# Mutating a minibinder against an Imm32 immunity protein

The target is a bacterial Imm32 family immunity protein.

Target sequence: MTVTLNLPDYSPETGLSTDWETGFSVSTSGTANCFHLSANKAGLISLATHLMALAQDDVPTGCHIHYDELNSLEDNSIELVIQKTD

Starting minibinder: NAKNMSVEELREYVSEQIERMKANQISYEEMMRISGVIQSAAEQAKNKAPDDDELIDQAEQLARASIYFLKDGGPGHQYAFSPKVRAHRRKNQ

Here is the predicted structure of the unmutated complex.
């Protein structure tokens, strides 16, 4: 199977795209030894697009996306930060 | 200073700053200057339009995003804004 994702190009003037598919649901939870991310199809597609956007060559090291229960994650979720490193 | 905004002014201000943040159009220095106004807008939205869950949700997202923006300080901070209205806020009305 091949999947094609269309991404806006990153630039310093337009920033990193973090749009969401309609009807998305994402939750996170964890114990000391296990992180669990649950998402419906729209949530999975959205997160995949965010990961690919972050992976673009021109995105600087240290750039990150912050998810929490206020902006996107379901109630009782723990915060999630996905960050590009060297 | 946006100390006392009407509900319509709050709606316009919050929407504008969210779009500016999403498009990376707010510098660290500007955020330092406006973060207090952003926090005030979230409080005013809750007080002046307590039944407007969308405005309250957007204003609260903007307020938290501004805190993270200033705290991280690094390049490329993105807060994953969404139109999602959290159900538990409606329970408080």
């Amino acid at each position: 199977m091949t999947v094609t994702l269309n991404l806006p190009d990153y630039s310093p003037e337009t920033g990193l795209s973090t749009d969401w598919e309609t009807g998305f649901s994402v939750s996170t939870s964890g114990t000391a030894n296990c992180f669990h991310l649950s998402a419906n199809k729209a949530g999975l597609i959205s997160l995949a697009t965010h990961l690919m956007a972050l992976a673009q060559d021109d995105v600087p090291t240290g750039c990150h996306i912050h998810y929490d229960e206020l902006n996107s994650l379901e109630d009782n979720s723990i915060e999630l930060v996905i960050q590009k490193t060297d | 200073n946006a100390k006392n905004m009407s509900v319509e002014e709050l709606r316009e201000y919050v929407s504008e700053q969210i779009e500016r943040m999403k498009a990376n159009q707010i510098s660290y220095e500007e955020m330092m200057r406006i973060s207090g106004v952003i926090q005030s807008a979230a409080e005013q939205a809750k007080n002046k339009a307590p039944d407007d869950d969308e405005l309250i949700d957007q204003a609260e997202q903007l307020a938290r995003a501004s805190i993270y923006f200033l705290k991280d300080g690094g390049p490329g901070h993105q807060y994953a804004f969404s139109p999602k209205v959290r159900a538990h806020r409606r329970k408080n009305q």

All structures and binding effects here are computed estimates, and only experiments could confirm them.

## The loop beside the target's Trp20

Q: How does F81D, in the loop after the binder's strand, compare with the starting design?

A: It underperforms badly in silico and is set aside. The binder's Phe81 hydrogen-bonds through its backbone to the target's Trp20, but with aspartate the complex cannot be modelled reliably. A small, charged side chain may fail to support the loop's shape as the aromatic ring does.

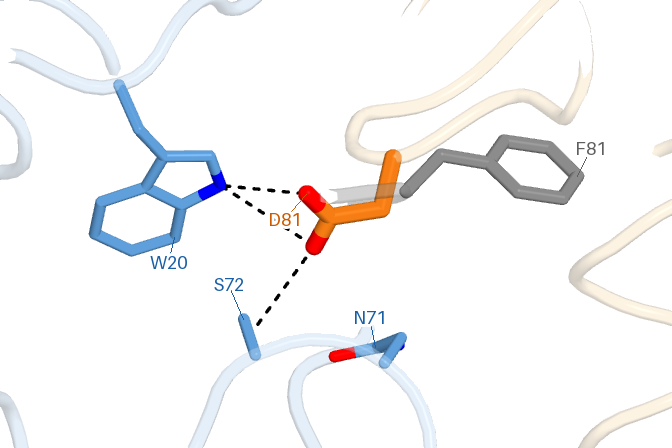
F81D is shown near the target's Trp20, Asn71 and Ser72, with the old side chain gray, the new one orange and target residues blue. Only one of the repeated predictions is pictured each time, with dashes for its possible hydrogen bonds; the text counts only contacts that most of the models share.

Q: What does F81L do at the same position?

A: Predicted affinity is lower, so Phe81 stays. Again no dependable binding arrangement emerges. Leucine is less costly than aspartate, suggesting that hydrophobicity helps but cannot replace the ring. The original backbone contact does not itself explain this preference.

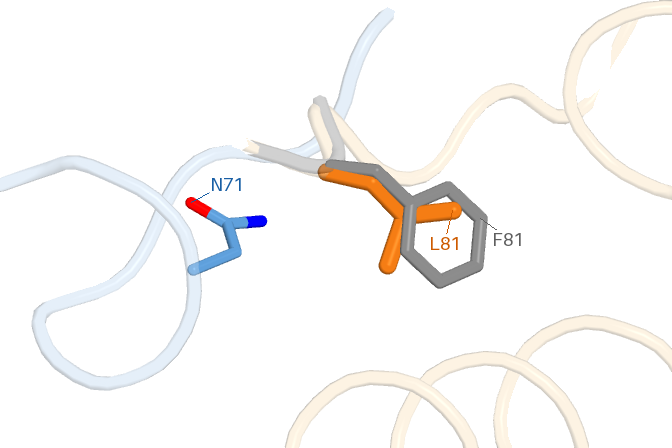
F81L is shown with the target's Asn71.

## Around the target's Leu70

Q: What follows from E60F, in the binder's third helix?

A: The mutation is predicted to be harmless but brings no gain, and it is not kept. Glutamate and phenylalanine both rest against the target's Leu70. A ring might seem the better partner for leucine, yet the glutamate's carbon chain apparently serves as well.

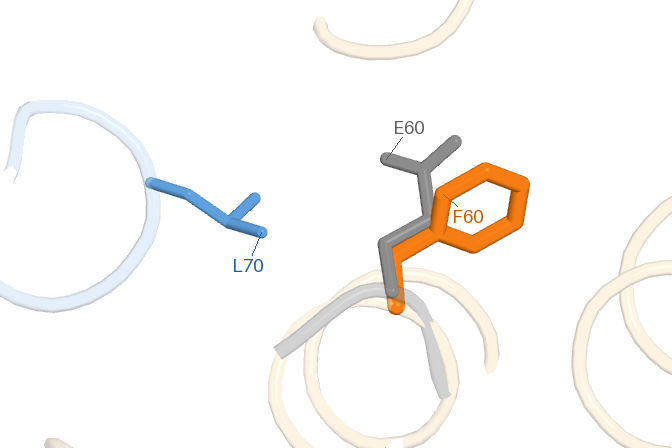
E60F is shown beside the target's Leu70.

Q: How does R89M, in the binder's tail, fare?

A: Predicted affinity is about the same, and Arg89 remains. The arginine only grazes the target's Leu70, and methionine finds no consistent partner. Elsewhere, the binder's His77 loses its hydrogen bond to the target's His64, at no evident cost.

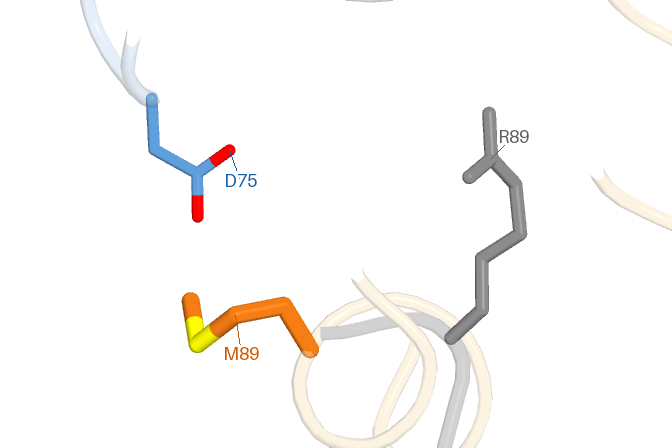
R89M is shown near the target's Asp75, with the old binder overlaid on the new pose.

## The binder's strand and its neighbors

Q: What is the effect of Q78H, within the binder's strand?

A: This candidate outperforms the starting design in silico and becomes the best design so far. Gln78 hydrogen-bonds to the backbone of the target's Leu16 and lies against Leu16 and Ile65. Histidine gives up that bond but adds contact with the target's His64, while keeping the backbone pairing with His64 and His66. The binder's Lys84 also gains a hydrogen bond to the target's Ser72 backbone. A flat ring may fit this surface better than a flexible amide.

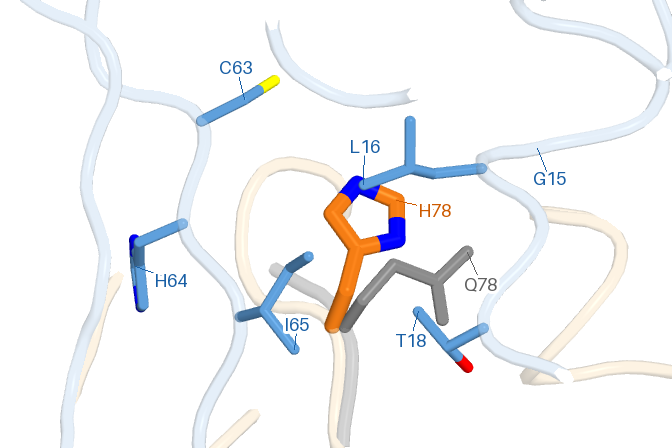
Q78H is shown among the target's Leu16, His64 and Ile65.

Q: What happens with H77S, one step back along the strand?

A: It is predicted to boost binding and joins Q78H in the best design so far. His77 sits against the target's His64 and His66 and hydrogen-bonds to His64, whereas serine hardly reaches either. However, the binder's Asp72 now hydrogen-bonds to both histidines, and its Ala80 settles against the target's Trp20. Removing the ring plausibly makes room for a better partner.

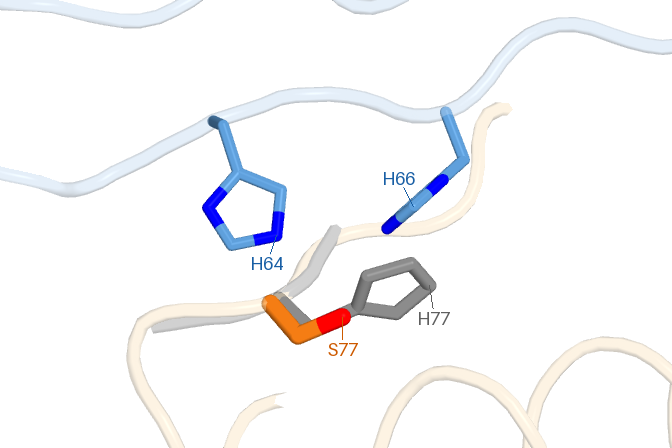
H77S is shown facing the target's His64 and His66.

Q: How does A80L, just past the strand, compare with the best design so far?

A: Predicted affinity is much lower, and the mutation is dropped. Ala80 nestles against the target's Trp20 and Tyr67 while its backbone hydrogen-bonds to Trp20 and His66. With leucine, the model finds no trustworthy placement for the binder. The likely reason is too much bulk where the backbones must come close.

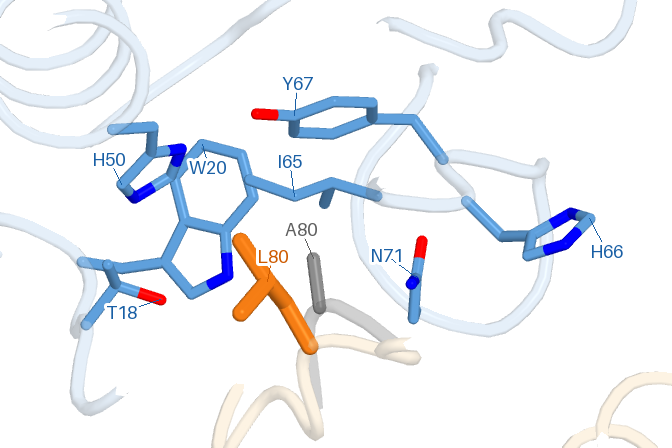
A80L is shown amid target residues including Trp20, Ile65, His66 and Tyr67.

## The third helix and the loop after the strand

Q: What does D57S, in the binder's third helix, do?

A: It is predicted to be helpful and is carried forward with Q78H and H77S. Asp57 only brushes the target's Leu70, and serine has no lasting contact. The gains appear at the binder's Lys84, which now touches the target's Asn71 and Ser72 and hydrogen-bonds to the Glu69 backbone. Removing a negative charge near this acidic target loop may ease repulsion, although the link is indirect.

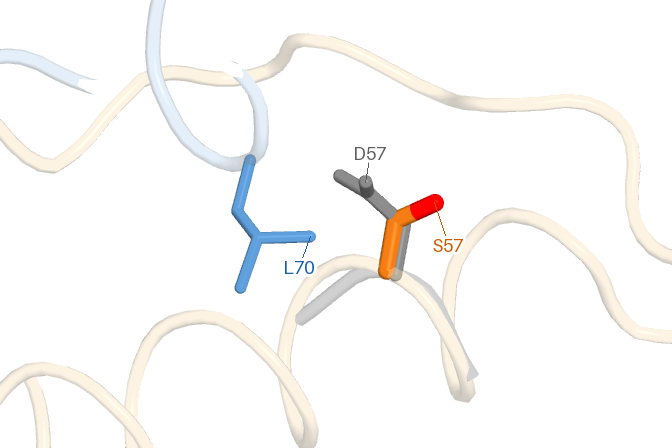
D57S is shown near the target's Leu70.

Q: How does D72E, further along that helix, perform?

A: It underperforms the best design so far in silico, so Asp72 stays. Aspartate hydrogen-bonds to the target's His64 and His66, but glutamate engages only His66. Since the charge is unchanged, the extra length probably moves the carboxylate out of position to bridge them.

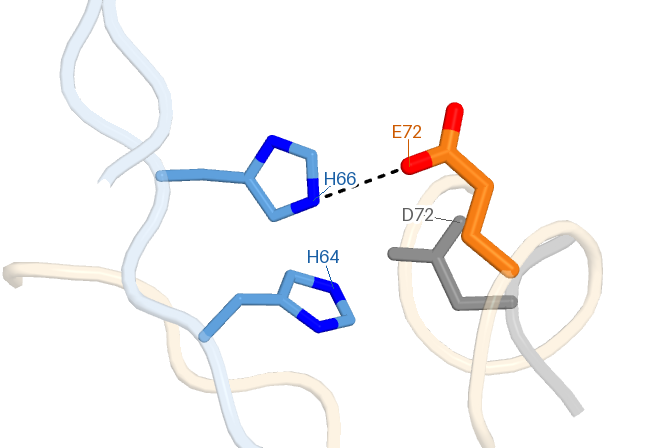
D72E is shown with the target's His64 and His66.

Q: What comes of Q61R, also in the third helix?

A: It is predicted to diminish binding sharply and is discarded. Gln61 lies against the target's Leu70 and Asn71 and hydrogen-bonds to the Leu70 backbone. Arginine keeps that bond and adds hydrogen bonds to Asn71, but no longer nestles against Leu70.

Despite some gains elsewhere, the binder's Arg64 loses its salt bridge to the target's Glu69, and its Ser82 loses contact with the target's Trp20 and Phe24. The longer side chain seems to win local bonds at the expense of the wider fit.

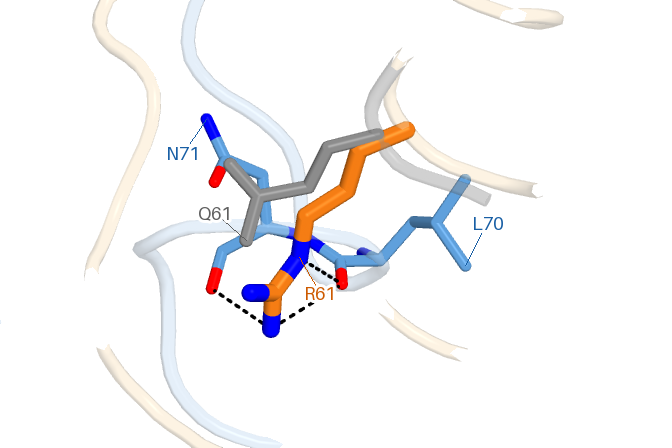
Q61R is shown against the target's Leu70 and Asn71.

Q: What about S82A, in the loop after the binder's strand?

A: Predicted affinity is lower, and serine is retained. Ser82 touches the target's Trp20 and Phe24 and hydrogen-bonds to the Asn71 backbone. Alanine touches Phe24 and Asn71 but loses that bond and the Trp20 contact. The binder's Lys84 also lets go of the target's Glu69, Asn71 and Ser72, suggesting that the hydroxyl helps position the whole loop.

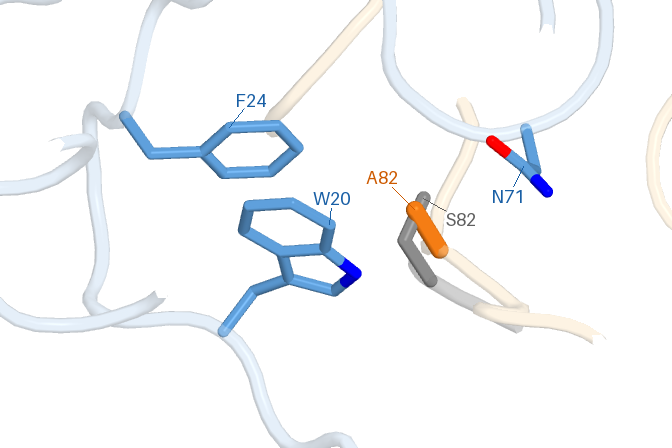
S82A is shown with the target's Trp20, Phe24 and Asn71.

Q: Back in the third helix, how does D72R fare?

A: It is predicted to be very harmful and is not adopted. Where Asp72 bridges the target's His64 and His66, arginine yields no credible complex. It is longer and oppositely charged, and the target's nearby Glu79 apparently cannot compensate. Together with D72E, this points to a need for a short acidic side chain.

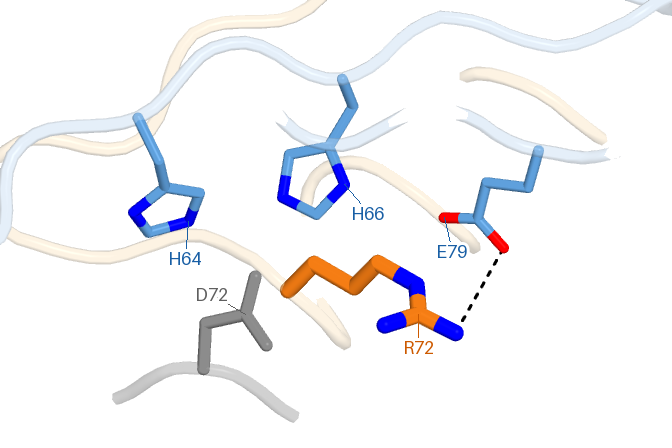
D72R is shown near the target's His64, His66 and Glu79.

Q: What is the result of A80I, just past the binder's strand?

A: This candidate underperforms in silico, so Ala80 remains. Isoleucine keeps alanine's contact with the target's Trp20 and reaches Thr18, Asp19, His50 and Ile65, but gives up the Tyr67 contact and the backbone pairing with His66. New contacts form elsewhere, yet the binder's Phe81 and Ser82 both lose their hold on Trp20. As with leucine, extra bulk probably disturbs the close backbone fit.

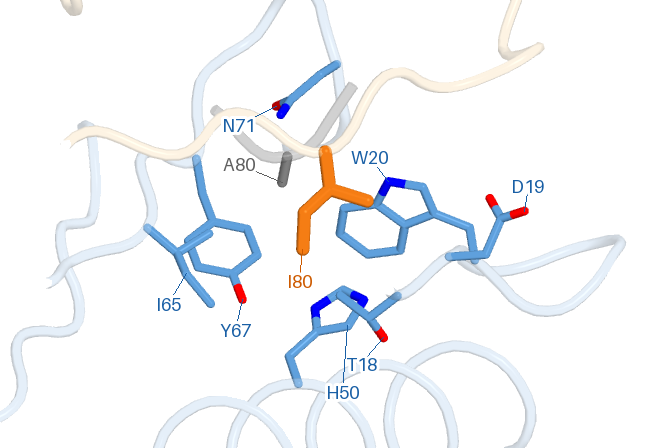
A80I is shown among target residues including Thr18, Trp20, His50, Ile65 and Tyr67.

## The helical side of the interface

Q: How does Y68L, in the binder's third helix, affect the design?

A: It is predicted to be neutral, and tyrosine stays. Tyr68 leans on the target's His66 and Glu79 and hydrogen-bonds to Glu79, while leucine keeps only the His66 contact. The binder's Arg64 trades its salt bridges with the target's Asp68 and Glu69 for a bridge to Glu79, which may offset the loss.

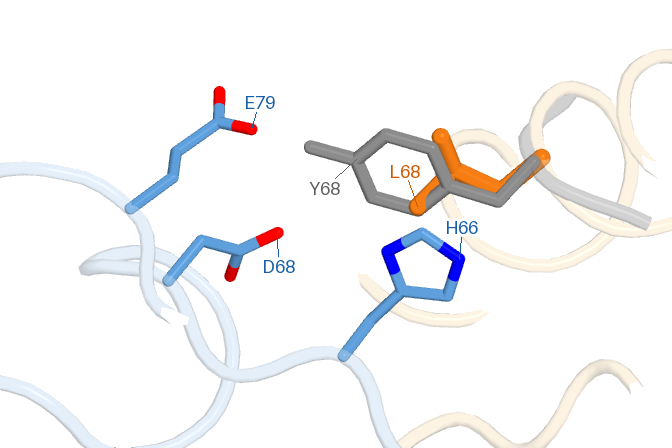
Y68L is shown with the target's His66, Asp68 and Glu79.

Q: What does R64A, one helical turn earlier, do?

A: The mutation is predicted to diminish binding and is left out. Arg64 forms salt bridges with the target's Asp68 and Glu69 and rests against Leu70, whereas alanine only skims Asp68 and Leu70. Backbone hydrogen bonds from the binder's Gly76 to the target's His64, and from Ala80 to the target's Asn71, also disappear. A long, positive side chain appears to suit this acidic patch.

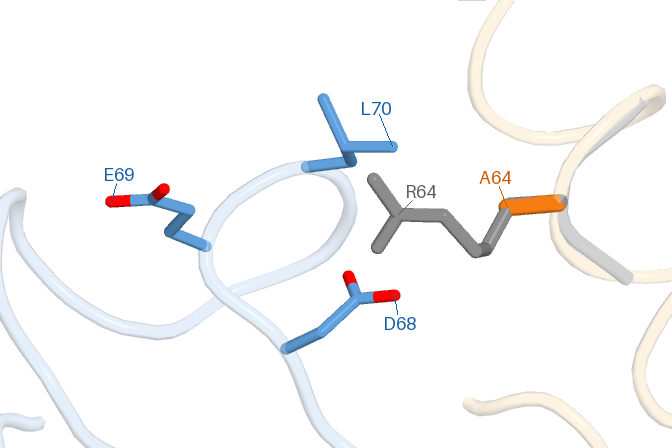
R64A is shown opposite the target's Asp68, Glu69 and Leu70.

Q: How does A23G, in the binder's first helix, compare?

A: Predicted affinity is essentially unchanged, and Ala23 is kept. Both residues sit at the fringe of the target's loop from Pro12 to Gly15, so the methyl group seems to contribute little.

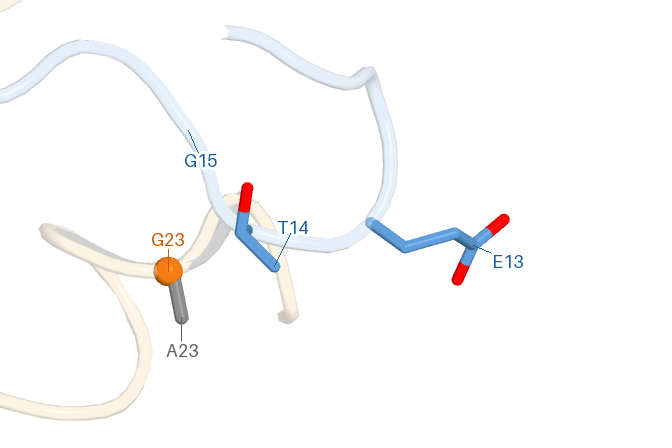
A23G is shown beside the target's Glu13, Thr14 and Gly15.

## What the target wants from a binder

The best design overall carries D57S, H77S and Q78H. It far outperforms the starting design in silico, and its interface is predicted with confidence.

Final sequence: NAKNMSVEELREYVSEQIERMKANQISYEEMMRISGVIQSAAEQAKNKAPDDDELISQAEQLARASIYFLKDGGPGSHYAFSPKVRAHRRKNQ

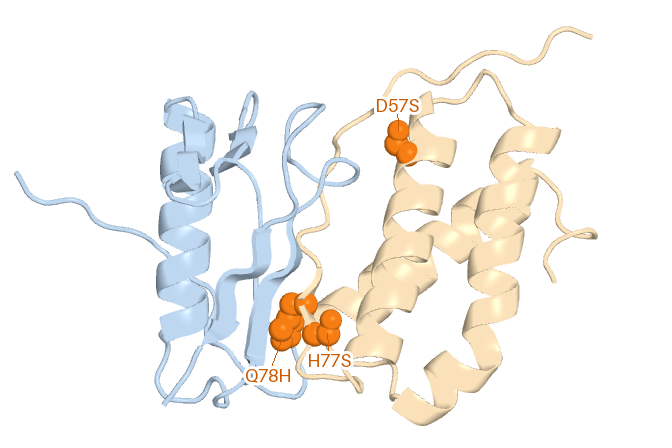
The final complex is shown with the target pale blue, the binder pale orange and the side chains of D57S, H77S and Q78H as orange spheres.

The predictions favor a binder whose backbone pairs closely with the target's strand at His64 and His66. On the binder, that means histidine at 78 against the target's Leu16 and Ile65, a small alanine at 80 and phenylalanine at 81. A small serine at 77 appears to leave room for Asp72 to bridge the target's histidines.

Along the target's loop from Asp68 to Asn71, the models prefer the binder's positive Arg64, medium-sized Gln61 and hydroxyl-bearing Ser82, with an uncharged serine at 57. Binder positions 23, 60, 68 and 89 tolerate the substitutions tried.

The predictions argue against bulk at binder position 80, longer side chains at 61 or 72, and removing the ring at 81, the hydroxyl at 82 or the arginine at 64. They do not favor added contacts that come at the cost of the surrounding fit.